User: I want to understand a site that asks two different things of a binder at once. One side of it is an exposed strand edge, whose backbone wants hydrogen-bonding partners. Beside that lies a greasy patch of aromatic and aliphatic side chains from the target's helices and strands, with charged residues of both signs around it. The target is a DUF922 domain-containing protein, and the binder is a 74-residue minibinder.
Target sequence: MACRPTINQKRSIEIQQDNDAEILWHSNRKLSWNDFIGVPKEEDKGSKIAITQCQIRIIDSYWDNNLPKYRIGTYFIKSKSWTIVKDSITLSHEQLHFDIYELYTRRIREEFEKLNLKKVTDFKSYNEIYTKLVNKAIEINRQYDNEVYFNDLKQQEWITKIANQLEELKEYE
Starting binder: MKLIVEATLKGKDFEFDAEYDEETKTLFLRLKTPEDRYLGATAFFAVMRKLHRILNGDDDDADLDLENFEVFEV

The predicted pose of the binder on its target:
């Protein structure tokens, strides 16, 4: 072993999980319908065919050289996600919900790096950026659903757009 | 040094694992209690700042709205 991982690299590896309850977003781990183990709620029956429940989270944090560092991830919550269908088009729709949250996680990582470069230590600044971008992720996910309702061509446009934006922020994966 | 941190924010209780290295002044924090979408990140930011200031001998931030804050060495 020529080199030990740094604390940051080792901690990131240790906290990355795909388990019975949750999936941390990773480019090599796409959703399958077997990941949707939730039960439809009565209020959703008759109006929805699948639900993807995700959360952006702070996984852990640390101070290094008097600058705060926050590790952020996007989680898919298996027990709160459900489906009554098994087709690939609907699965792609649900996968993109997960991908949109990852895009905004990468945007938060980028903004936090900018704050670090400016030597900002005020945690209120980090909280404001985090809250703004989480709210934006929710808004964009709602806009996605509104635009692609019964429109496969529009869904493909969104998939391509999000894939390109994720690639632009690949260094923040 | 391994620590357990308990804090209450807006009536919700949070518990964290923490590690502090006095030589490097490195503080690590991880939430142990289930995540709360609305308060989880705020709790991280608030506890991170308060604990870091206490461990480094800095002034406490009076604007933090933590109702209970306790630190236990493991």
């Amino acid at each position: 072993m020529a080199c030990r991982p740094t604390i940051n690299q080792k901690r990131s590896i240790e906290i990355q999980q795909d388990n019975d309850a949750e999936i941390l977003w990773h480019s090599n781990r796409k959703l399958s319908w077997n990941d949707f183990i939730g039960v439809p709620k009565e209020e959703d029956k008759g109006s929805k065919i699948a639900i993807t429940q995700c959360q952006i989270r702070i996984i852990d944090s640390y101070w290094d050289n008097n600058l705060p560092k926050y590790r952020i991830g996007t989680y898919f919550i298996k027990s709160k996600s459900w489906t009554i269908v098994k087709d690939s088009i609907t699965l792609s729709h649900e996968q993109l919900h997960f991908d949109i949250y990852e895009l905004y996680t990468r945007r938060i990582r980028e903004e936090f790096e900018k704050l670090n470069l400016k030597k900002v230590t005020d945690f209120k600044s980090y909280n404001e950026i985090y809250t703004k971008l989480v709210n934006k992720a929710i808004e964009i996910n709602r806009q996605y659903d509104n635009e692609v309702y019964f429109n496969d061509l529009k869904q493909q446009e969104w998939i391509t757009k999000i894939a390109n934006q994720l690639e632009e922020l690949k260094e923040y994966e | 040094m391994k620590l357990i941190v308990e804090a209450t924010l807006k009536g919700k209780d949070f518990e964290f694992d923490a590690e502090y290295d006095e030589e490097t002044k490195t503080l690590f924090l991880r939430l142990k209690t289930p995540e709360d979408r609305y308060l989880g990140a705020t709790a991280f930011f608030a506890v991170m700042r308060k604990l870091h200031r206490i461990l480094n001998g800095d002034d406490d931030d009076a604007d933090l709205d933590l109702e209970n804050f306790e630190v236990f060495e493991v």
How does the starting binder meet this surface?

Reply: With a strand and a helix. The backbones of the binder's Leu27 and Leu29, on its third strand, pair with the target's Trp63 and Ser61. The binder's first helix lays Phe44 against target Ile58, Asp60 and Ser61, and sinks Phe45 among Ile58, Tyr70, Phe112, Phe123, Tyr126, Asn127 and Tyr130. Met48 and His52 continue along the helix towards Trp63. Every structure here, and every gain, loss or tie, is a computed estimate and not a measurement.

User: Start with the loop before that helix. The binder's Glu35 makes only marginal contact with target Gln55. Is glutamine in place of Glu35 expected to increase the affinity of the binder for the target?

Reply: Yes, an increase is expected, and this mutant becomes the incumbent. In the model, the backbone of Gln35 hydrogen-bonds to Gln55, while its side chain lies against Arg57 and hydrogen-bonds to the backbone of Ile58. A likely reason is that a neutral amide suits this polar stretch of strand better than a full negative charge.

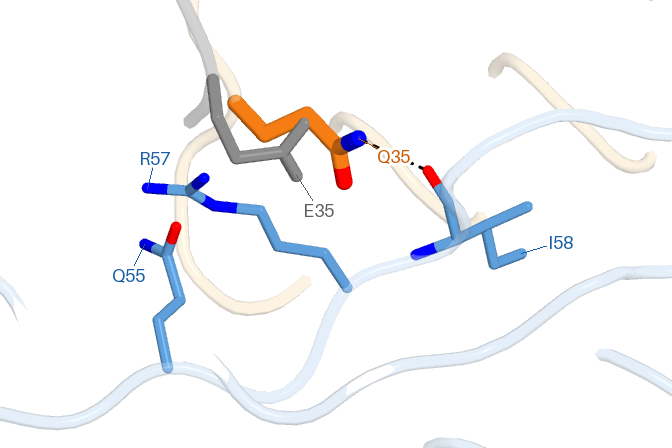
Glutamine in place of Glu35, with the old side chain in gray, the new one in orange and target residues Gln55, Arg57 and Ile58 in blue. Each close-up shows one of several predicted models, with close polar atoms joined by dashes; a bond that most other predictions lack is treated as absent in the text.

User: Next, the binder's Lys25 on strand 3, which just grazes target Trp63. What consequence does arginine in place of Lys25 have for the predicted binding?

Reply: None to speak of; predicted binding is about unchanged, and the incumbent keeps Lys25. The arginine has no lasting contact with the target. The edit swaps one positive charge for another at a place that hardly meets the target, which probably explains the tie.

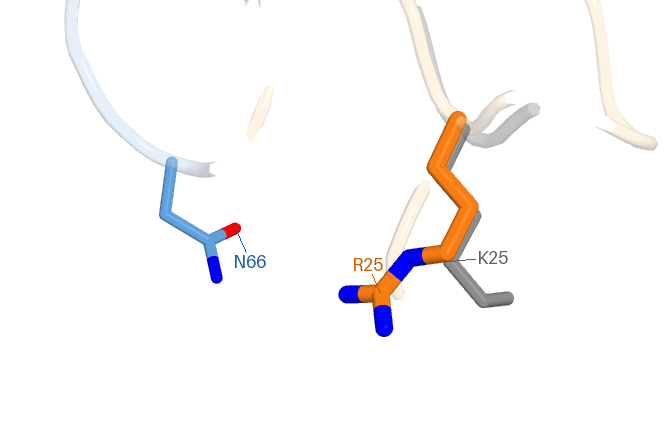
Arginine in place of Lys25, drawn with target residue Asn66.

User: The binder's His52, on the helix, stacks against target Trp63. Kindly let me know what you would expect asparagine in place of His52 to do to the strength of binding, if anything.

Reply: Probably weaken it, so His52 stays. Asparagine still touches Trp63 and hydrogen-bonds to it, but elsewhere Phe28 loses Ile7 and Tyr38 loses Val134. My inference is that a small, non-aromatic side chain makes a poorer partner for a tryptophan, even with a hydrogen bond added.

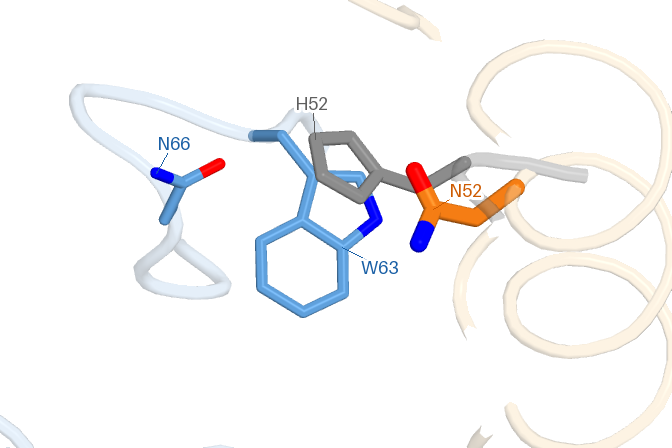
Asparagine in place of His52, beside target residues Trp63 and Asn66.

User: Now a double mutant on the helix: valine in place of Ala41, which sits against target Tyr130, and threonine in place of Met48, which covers Ser61, Tyr62 and Trp63. Does this pair reduce the binder's predicted affinity for the target?

Reply: Yes, affinity seems to decrease in the prediction, and neither edit is kept. Val41 reaches Ile58 as well as Tyr130. Thr48 hydrogen-bonds to Ser61, touches Trp63 and Tyr70, and its backbone bonds to Trp63. Arg49 also gains Thr121, while Tyr38 loses Asn135. The contact list looks richer, so it doesn't explain the loss. Threonine's smaller greasy surface may matter, but the pair can't be separated.

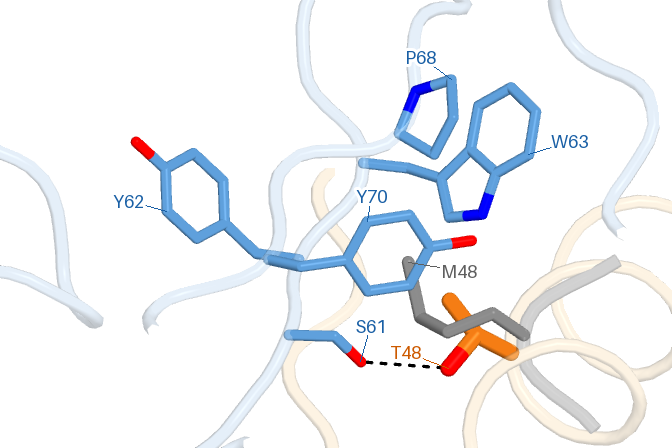
Threonine in place of Met48, near target residues Ser61, Tyr62, Trp63, Pro68 and Tyr70.

User: Back to the loop, with tryptophan in place of Asp36 and leucine in place of Arg37. Asp36 has only a slight touch on target Gln55, while Arg37 lies along Val134 and Ile138. Could I trouble you to assess whether this pair is predicted to make a better or a worse binder?

Reply: A worse binder, by the prediction, so the incumbent keeps both old residues. Trp36 gains nothing over the aspartate, Leu37 merely brushes Tyr130, and Gln35 loses its backbone hydrogen bond to Gln55. The lost contacts fit the result: the new greasy surface seems to find little on the target to cover. Which edit costs more is unknown.

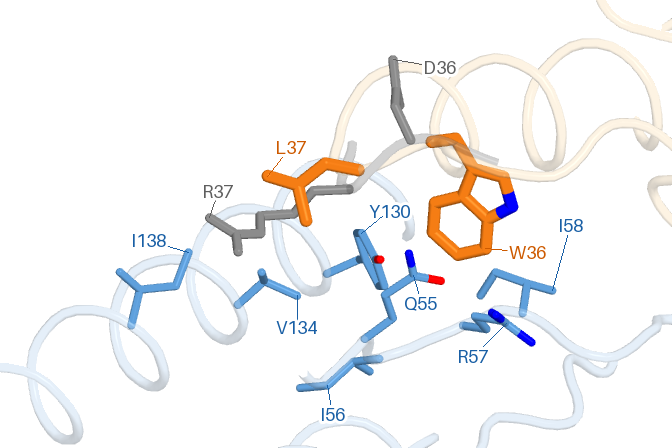
Tryptophan in place of Asp36 and leucine in place of Arg37, with target residues Gln55, Arg57, Tyr130, Val134 and Ile138 among those drawn.

User: Take Asp36 alone, then, with its faint contact to target Gln55. Is glutamate in place of Asp36 expected to increase the affinity of the binder for the target?

Reply: No; no real change is expected, and Asp36 remains. Glu36 grazes Gln55 just as the aspartate does, though Phe28 loses Ile7. The charge is the same and the contact is equally thin, which probably accounts for the tie.

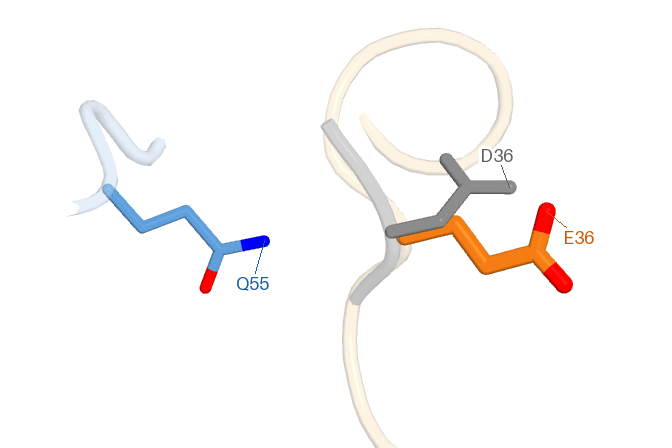
Glutamate in place of Asp36, beside target residue Gln55.

User: Consider another helix pair: lysine in place of Phe44, which covers target Ile58, Asp60 and Ser61, and phenylalanine in place of Ala46, which rests on Phe123. What consequence does the pair have for the predicted binding?

Reply: Binding becomes far weaker in the prediction, and both edits are dropped. The model can't place this mutant on the target with any confidence, so there are no new contacts to interpret. Swapping an aromatic side chain for a charged one beside Ile58 is a plausible cause, but Phe46 came along with it and may share the blame.

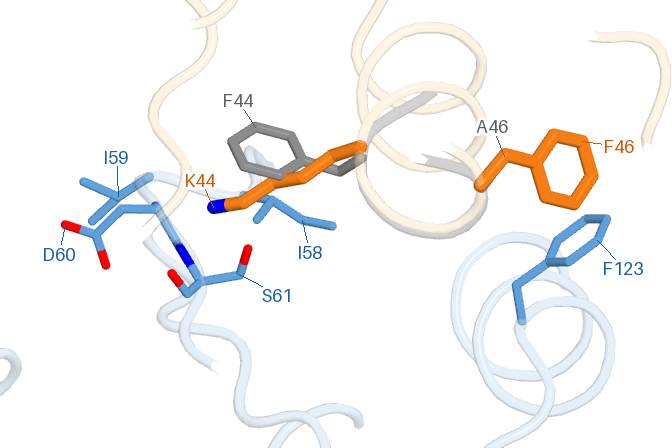
Lysine in place of Phe44 and phenylalanine in place of Ala46, laid onto the earlier design's pose near target residues Ile58, Ile59, Asp60, Ser61 and Phe123.

User: The binder's Arg49 lightly touches target Trp63, Thr121 and Phe123. Kindly let me know what you would expect threonine in place of Arg49 to do to the strength of binding, if anything.

Reply: Probably strengthen it. Thr49 is carried forward, and the incumbent now has Gln35 and Thr49. The new residue touches the same three target residues just as lightly, so the contacts don't explain the gain. Perhaps a small neutral side chain is simply easier to accommodate here than a long charged one.

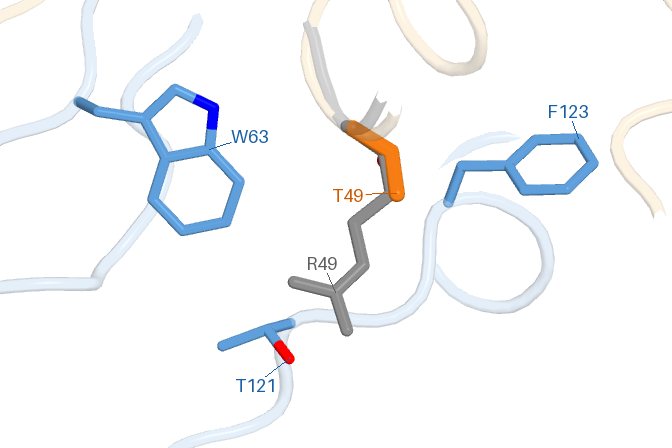
Threonine in place of Arg49, near target residues Trp63, Thr121 and Phe123.

User: His52 again, still resting on target Trp63. Does tryptophan in place of His52 reduce the binder's predicted affinity for the target?

Reply: Yes, affinity seems to decrease in the prediction, and His52 stays. Trp52 covers Trp63 and adds Asn66, yet Arg37 loses Val134 and Tyr38 loses Thr131. The largest of all side chains may be too bulky here, gaining contact locally at the expense of the loop.

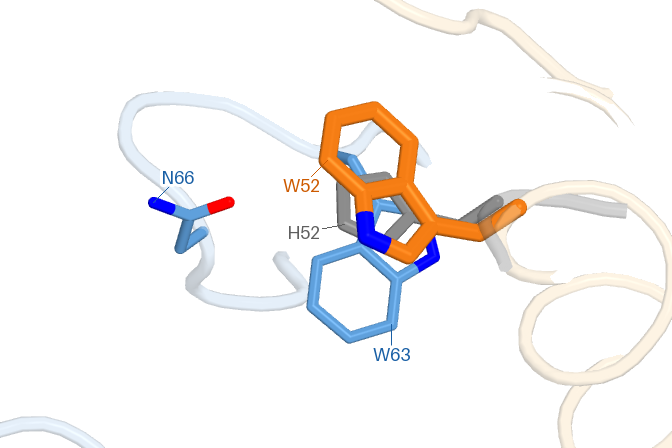
Tryptophan in place of His52, against target residues Trp63 and Asn66.

User: That loop holds the binder's Tyr38, which lies against target Thr131, Val134 and Asn135 and hydrogen-bonds to Asn135. Could I trouble you to assess whether methionine in place of Tyr38 is predicted to give a better or a worse binder?

Reply: A worse binder, as modelled, so Tyr38 is retained. Met38 touches Tyr130, Thr131 and Val134 but loses Asn135 altogether. The likely reason is polarity: methionine has no hydroxyl with which to replace the lost hydrogen bond.

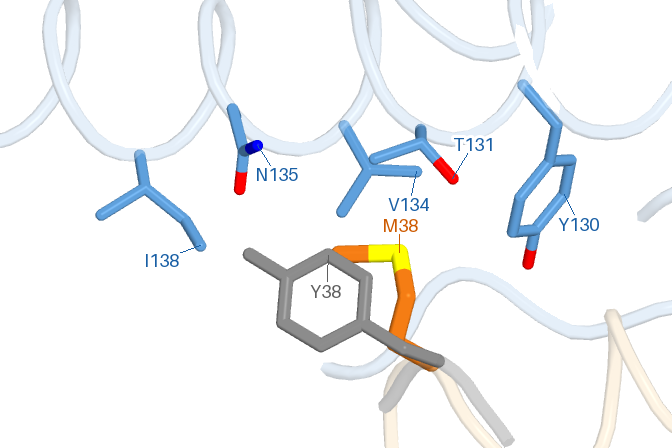
Methionine in place of Tyr38, near target residues Tyr130, Thr131, Val134, Asn135 and Ile138.

User: Now threonine in place of Asp36, with its slight touch on target Gln55, together with tyrosine in place of Phe45, the residue buried among Ile58, Tyr70, Phe112, Phe123, Tyr126, Asn127 and Tyr130. Is this pair expected to increase the affinity of the binder for the target?

Reply: No; a large decrease is expected, and neither edit is kept. The whole pose shifts. Tyr45 keeps only Phe123 and Asn127 from the old set and adds Lys124, Thr36 has no steady contact, and Met48 loses both Tyr70 and its backbone hydrogen bond to Trp63. A hydroxyl group may sit badly in so greasy a pocket, though the double edit leaves that unproven.

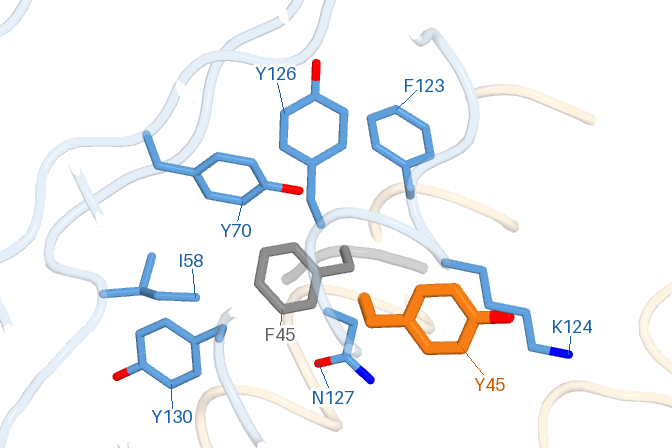
Tyrosine in place of Phe45, with target residues Ile58, Tyr70, Phe123, Lys124, Tyr126, Asn127 and Tyr130.

User: One turn of thought back to Ala46, resting on target Phe123. What consequence does glutamine in place of Ala46 have for the predicted binding?

Reply: Binding becomes stronger in the prediction, and Gln46 joins Gln35 and Thr49 in the incumbent. Gln46 still sits on Phe123, now joined there by Thr49. Against that, Arg37 loses Val134 and Ile138, Tyr38 loses Thr131, and two like-charged pairs draw close: binder Arg30 with target Arg11, and binder Asp63 with target Asp122. The contacts are thus mixed. A longer, neutral polar side chain may cover the ring while tolerating nearby water.

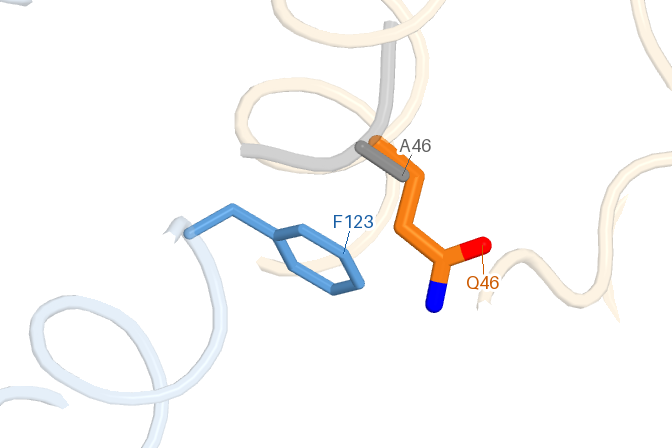
Glutamine in place of Ala46, beside target residue Phe123.

User: Try proline in place of Arg37, which now leans on target Gln55, plus methionine in place of Phe45, still in its pocket of Ile58, Tyr70, Phe112, Phe123, Tyr126, Asn127 and Tyr130. Kindly let me know what you would expect the pair to do to the strength of binding, if anything.

Reply: Probably strengthen it, so Pro37 and Met45 both enter the incumbent. Pro37 keeps Gln55. Met45 keeps most of the pocket but gives up Phe112 and Tyr130, and Phe28 loses Ile7. Fewer contacts with a better prediction means the contacts don't explain the gain, and it can't be assigned to either edit. Methionine does at least keep the pocket filled with a greasy side chain.

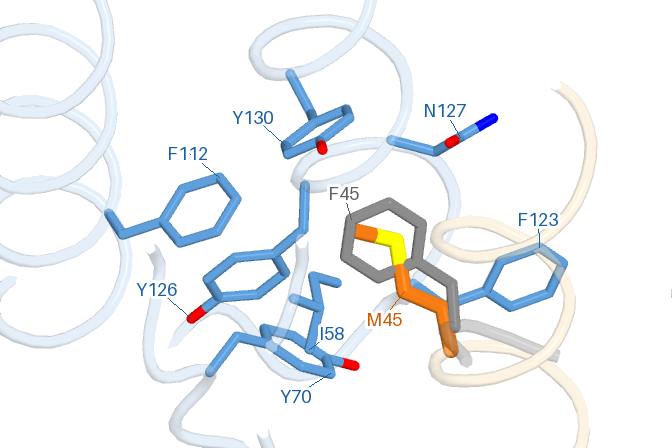
Methionine in place of Phe45, amid target residues Ile58, Tyr70, Phe112, Phe123, Tyr126, Asn127 and Tyr130.

User: Gln46 sits on target Phe123. Does isoleucine in place of Gln46 reduce the binder's predicted affinity for the target?

Reply: Yes, affinity seems to decrease in the prediction, and Gln46 stays. Ile46 holds the same Phe123, Met45 gains Phe112 and Tyr130, and Met48 gains a backbone hydrogen bond to Trp63. Asp63 even moves away from Asp122. Contacts alone would suggest the opposite result. Perhaps this position favors a polar side chain over a purely greasy one.

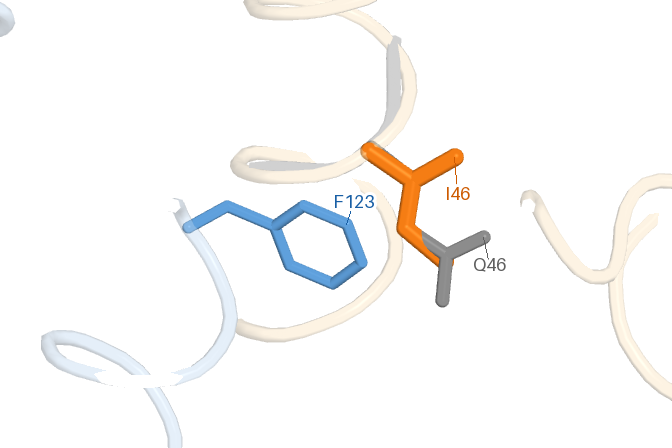
Isoleucine in place of Gln46, beside target residue Phe123.

User: Next, phenylalanine in place of Glu19, which forms a salt bridge with target Arg11, and arginine in place of Met45, which is lodged among Ile58, Tyr70, Phe123, Tyr126 and Asn127. Could I trouble you to assess whether this pair is predicted to make a better or a worse binder?

Reply: A far worse binder, by the prediction, and the incumbent keeps Glu19 and Met45. No trustworthy placement on the target emerges, so new contacts can't be read. Both edits are chemically suspect, one removing the charge that pairs with Arg11 and the other putting a charge into a greasy pocket. Their shares can't be told apart.

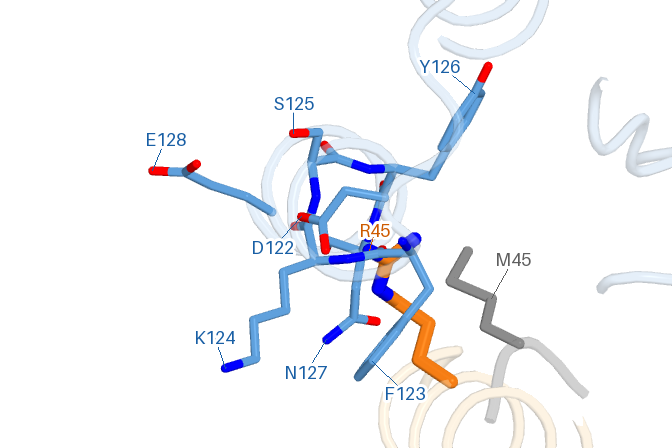
Arginine in place of Met45, laid onto the earlier design's pose near target residues Phe123, Lys124, Tyr126, Asn127 and others.

User: The binder's Ala41 touches target Ile58 and Tyr130. Is methionine in place of Ala41 expected to increase the affinity of the binder for the target?

Reply: No; a decrease is expected, and Ala41 stays. Met41 keeps both contacts and adds Arg57, so more contact comes with a poorer prediction. Crowding is a reasonable guess, since a long side chain needs room that alanine does not.

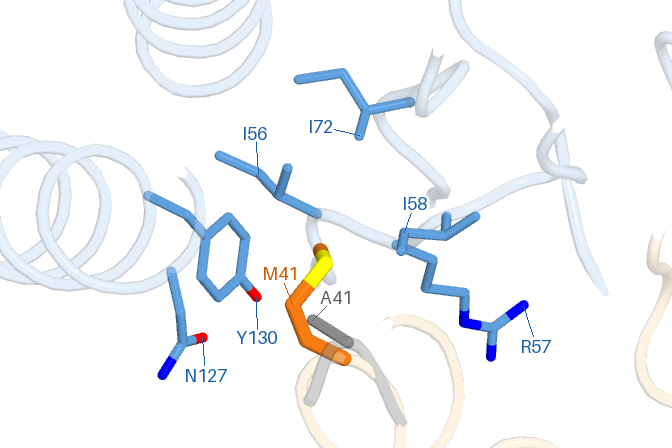
Methionine in place of Ala41, near target residues Arg57, Ile58, Asn127 and Tyr130, among others.

User: On strand 3, the binder's Leu29 pairs backbone to backbone with target Ser61. What consequence does histidine in place of Leu29 have for the predicted binding?

Reply: Binding becomes far weaker in the prediction, and Leu29 is retained. The backbone pairing with Ser61 survives, and Met45 even gains Phe112, so the interface contacts don't explain the damage. Leucine's side chain has no listed target contact, so its greasy character may matter within the binder itself.

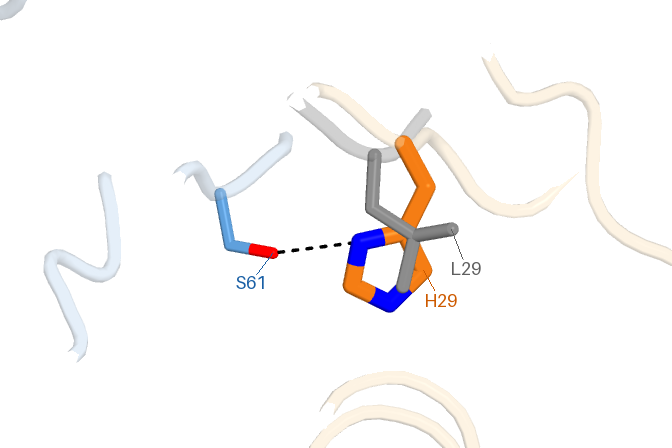
Histidine in place of Leu29, beside target residue Ser61.

User: Consider tryptophan in place of Phe44, which lies on target Ile58, Ile59 and Asp60, along with tyrosine in place of His52, which stacks on Trp63 and hydrogen-bonds to it. Kindly let me know what you would expect the pair to do to the strength of binding, if anything.

Reply: Probably strengthen it, and both edits are carried forward. Trp44 keeps its contacts and adds Ser61, with a hydrogen bond. Tyr52 stays on Trp63 and gains Asn66, also with a hydrogen bond. Met45 regains Phe112 and Tyr130, and Met48 a backbone bond to Trp63, while Ala41 loses Ile58. Aromatic side chains that can also hydrogen-bond seem to suit this mixed surface, though the credit can't be divided between them.

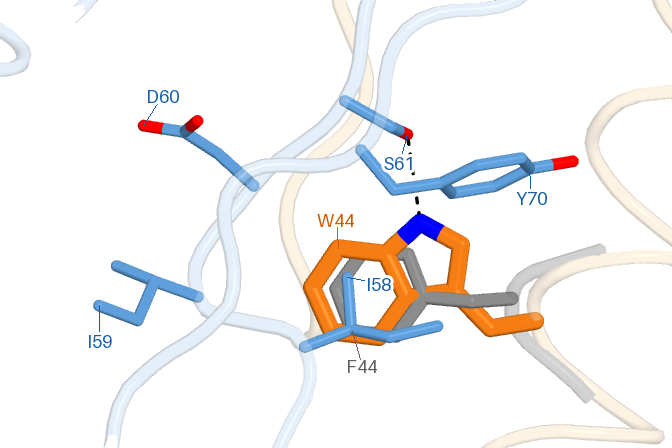
Tryptophan in place of Phe44, with target residues Ile58, Ile59, Asp60, Ser61 and Tyr70.

User: With no more edits to weigh, which design stands as the overall best?

Reply: This last mutant, predicted to bind far better than the starting design. It carries Gln35, Pro37, Trp44, Met45, Gln46, Thr49 and Tyr52.
Final binder: MKLIVEATLKGKDFEFDAEYDEETKTLFLRLKTPQDPYLGATAWMQVMTKLYRILNGDDDDADLDLENFEVFEV

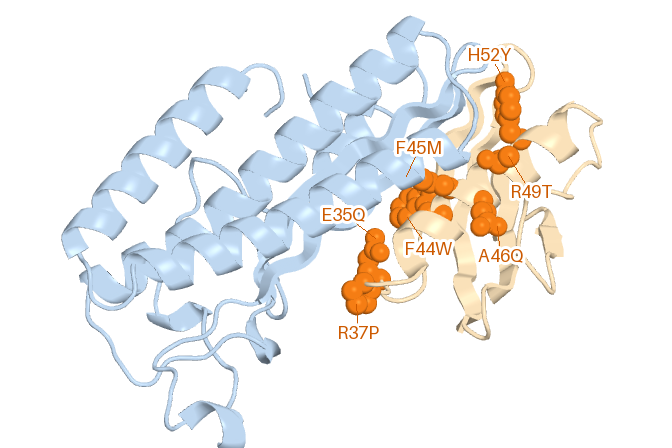
The whole final complex, with the target in pale blue, the binder in pale orange and the side chains that differ from the start as orange spheres.

User: So what does this target want from a binder?

Reply: The predictions favor a strand that pairs with the target's edge and a helix that fills the greasy patch. On the strand, the backbones of Leu27 and Leu29 meet Trp63 and Ser61, and Leu29 should stay greasy, since histidine is costly even with the pairing intact.

On the helix, position 45 wants a greasy side chain. Phenylalanine and methionine both serve, while the pairs that bring tyrosine or arginine there fare far worse. Position 44 appears to want an aromatic one: tryptophan arrives in a favorable pair, lysine in a disastrous one. Position 52 faces Trp63, where asparagine and tryptophan each lose to histidine, and tyrosine comes in with a gain it shares with Trp44. Position 46, over Phe123, favors glutamine over both alanine and isoleucine, and position 49 favors threonine over arginine. Position 41 is best left small, and Met48 is best kept, though its one replacement was tested only in a pair.

In the loop, Gln35 is favored over glutamate, and Tyr38 earns its place through Asn135. Proline at 37 is accepted only alongside Met45, so its own worth is unclear. Swaps that keep the charge at 25 or 36 change little.

What to avoid is charge in the greasy pocket, bulk at position 41, and trust in contact counts alone, because several mutants gain contacts and are still predicted to bind less well. Some strain also remains in the final model, where binder Lys2 sits near target Arg11 and binder Asp63 near target Asp122. Neither has been tested by an edit.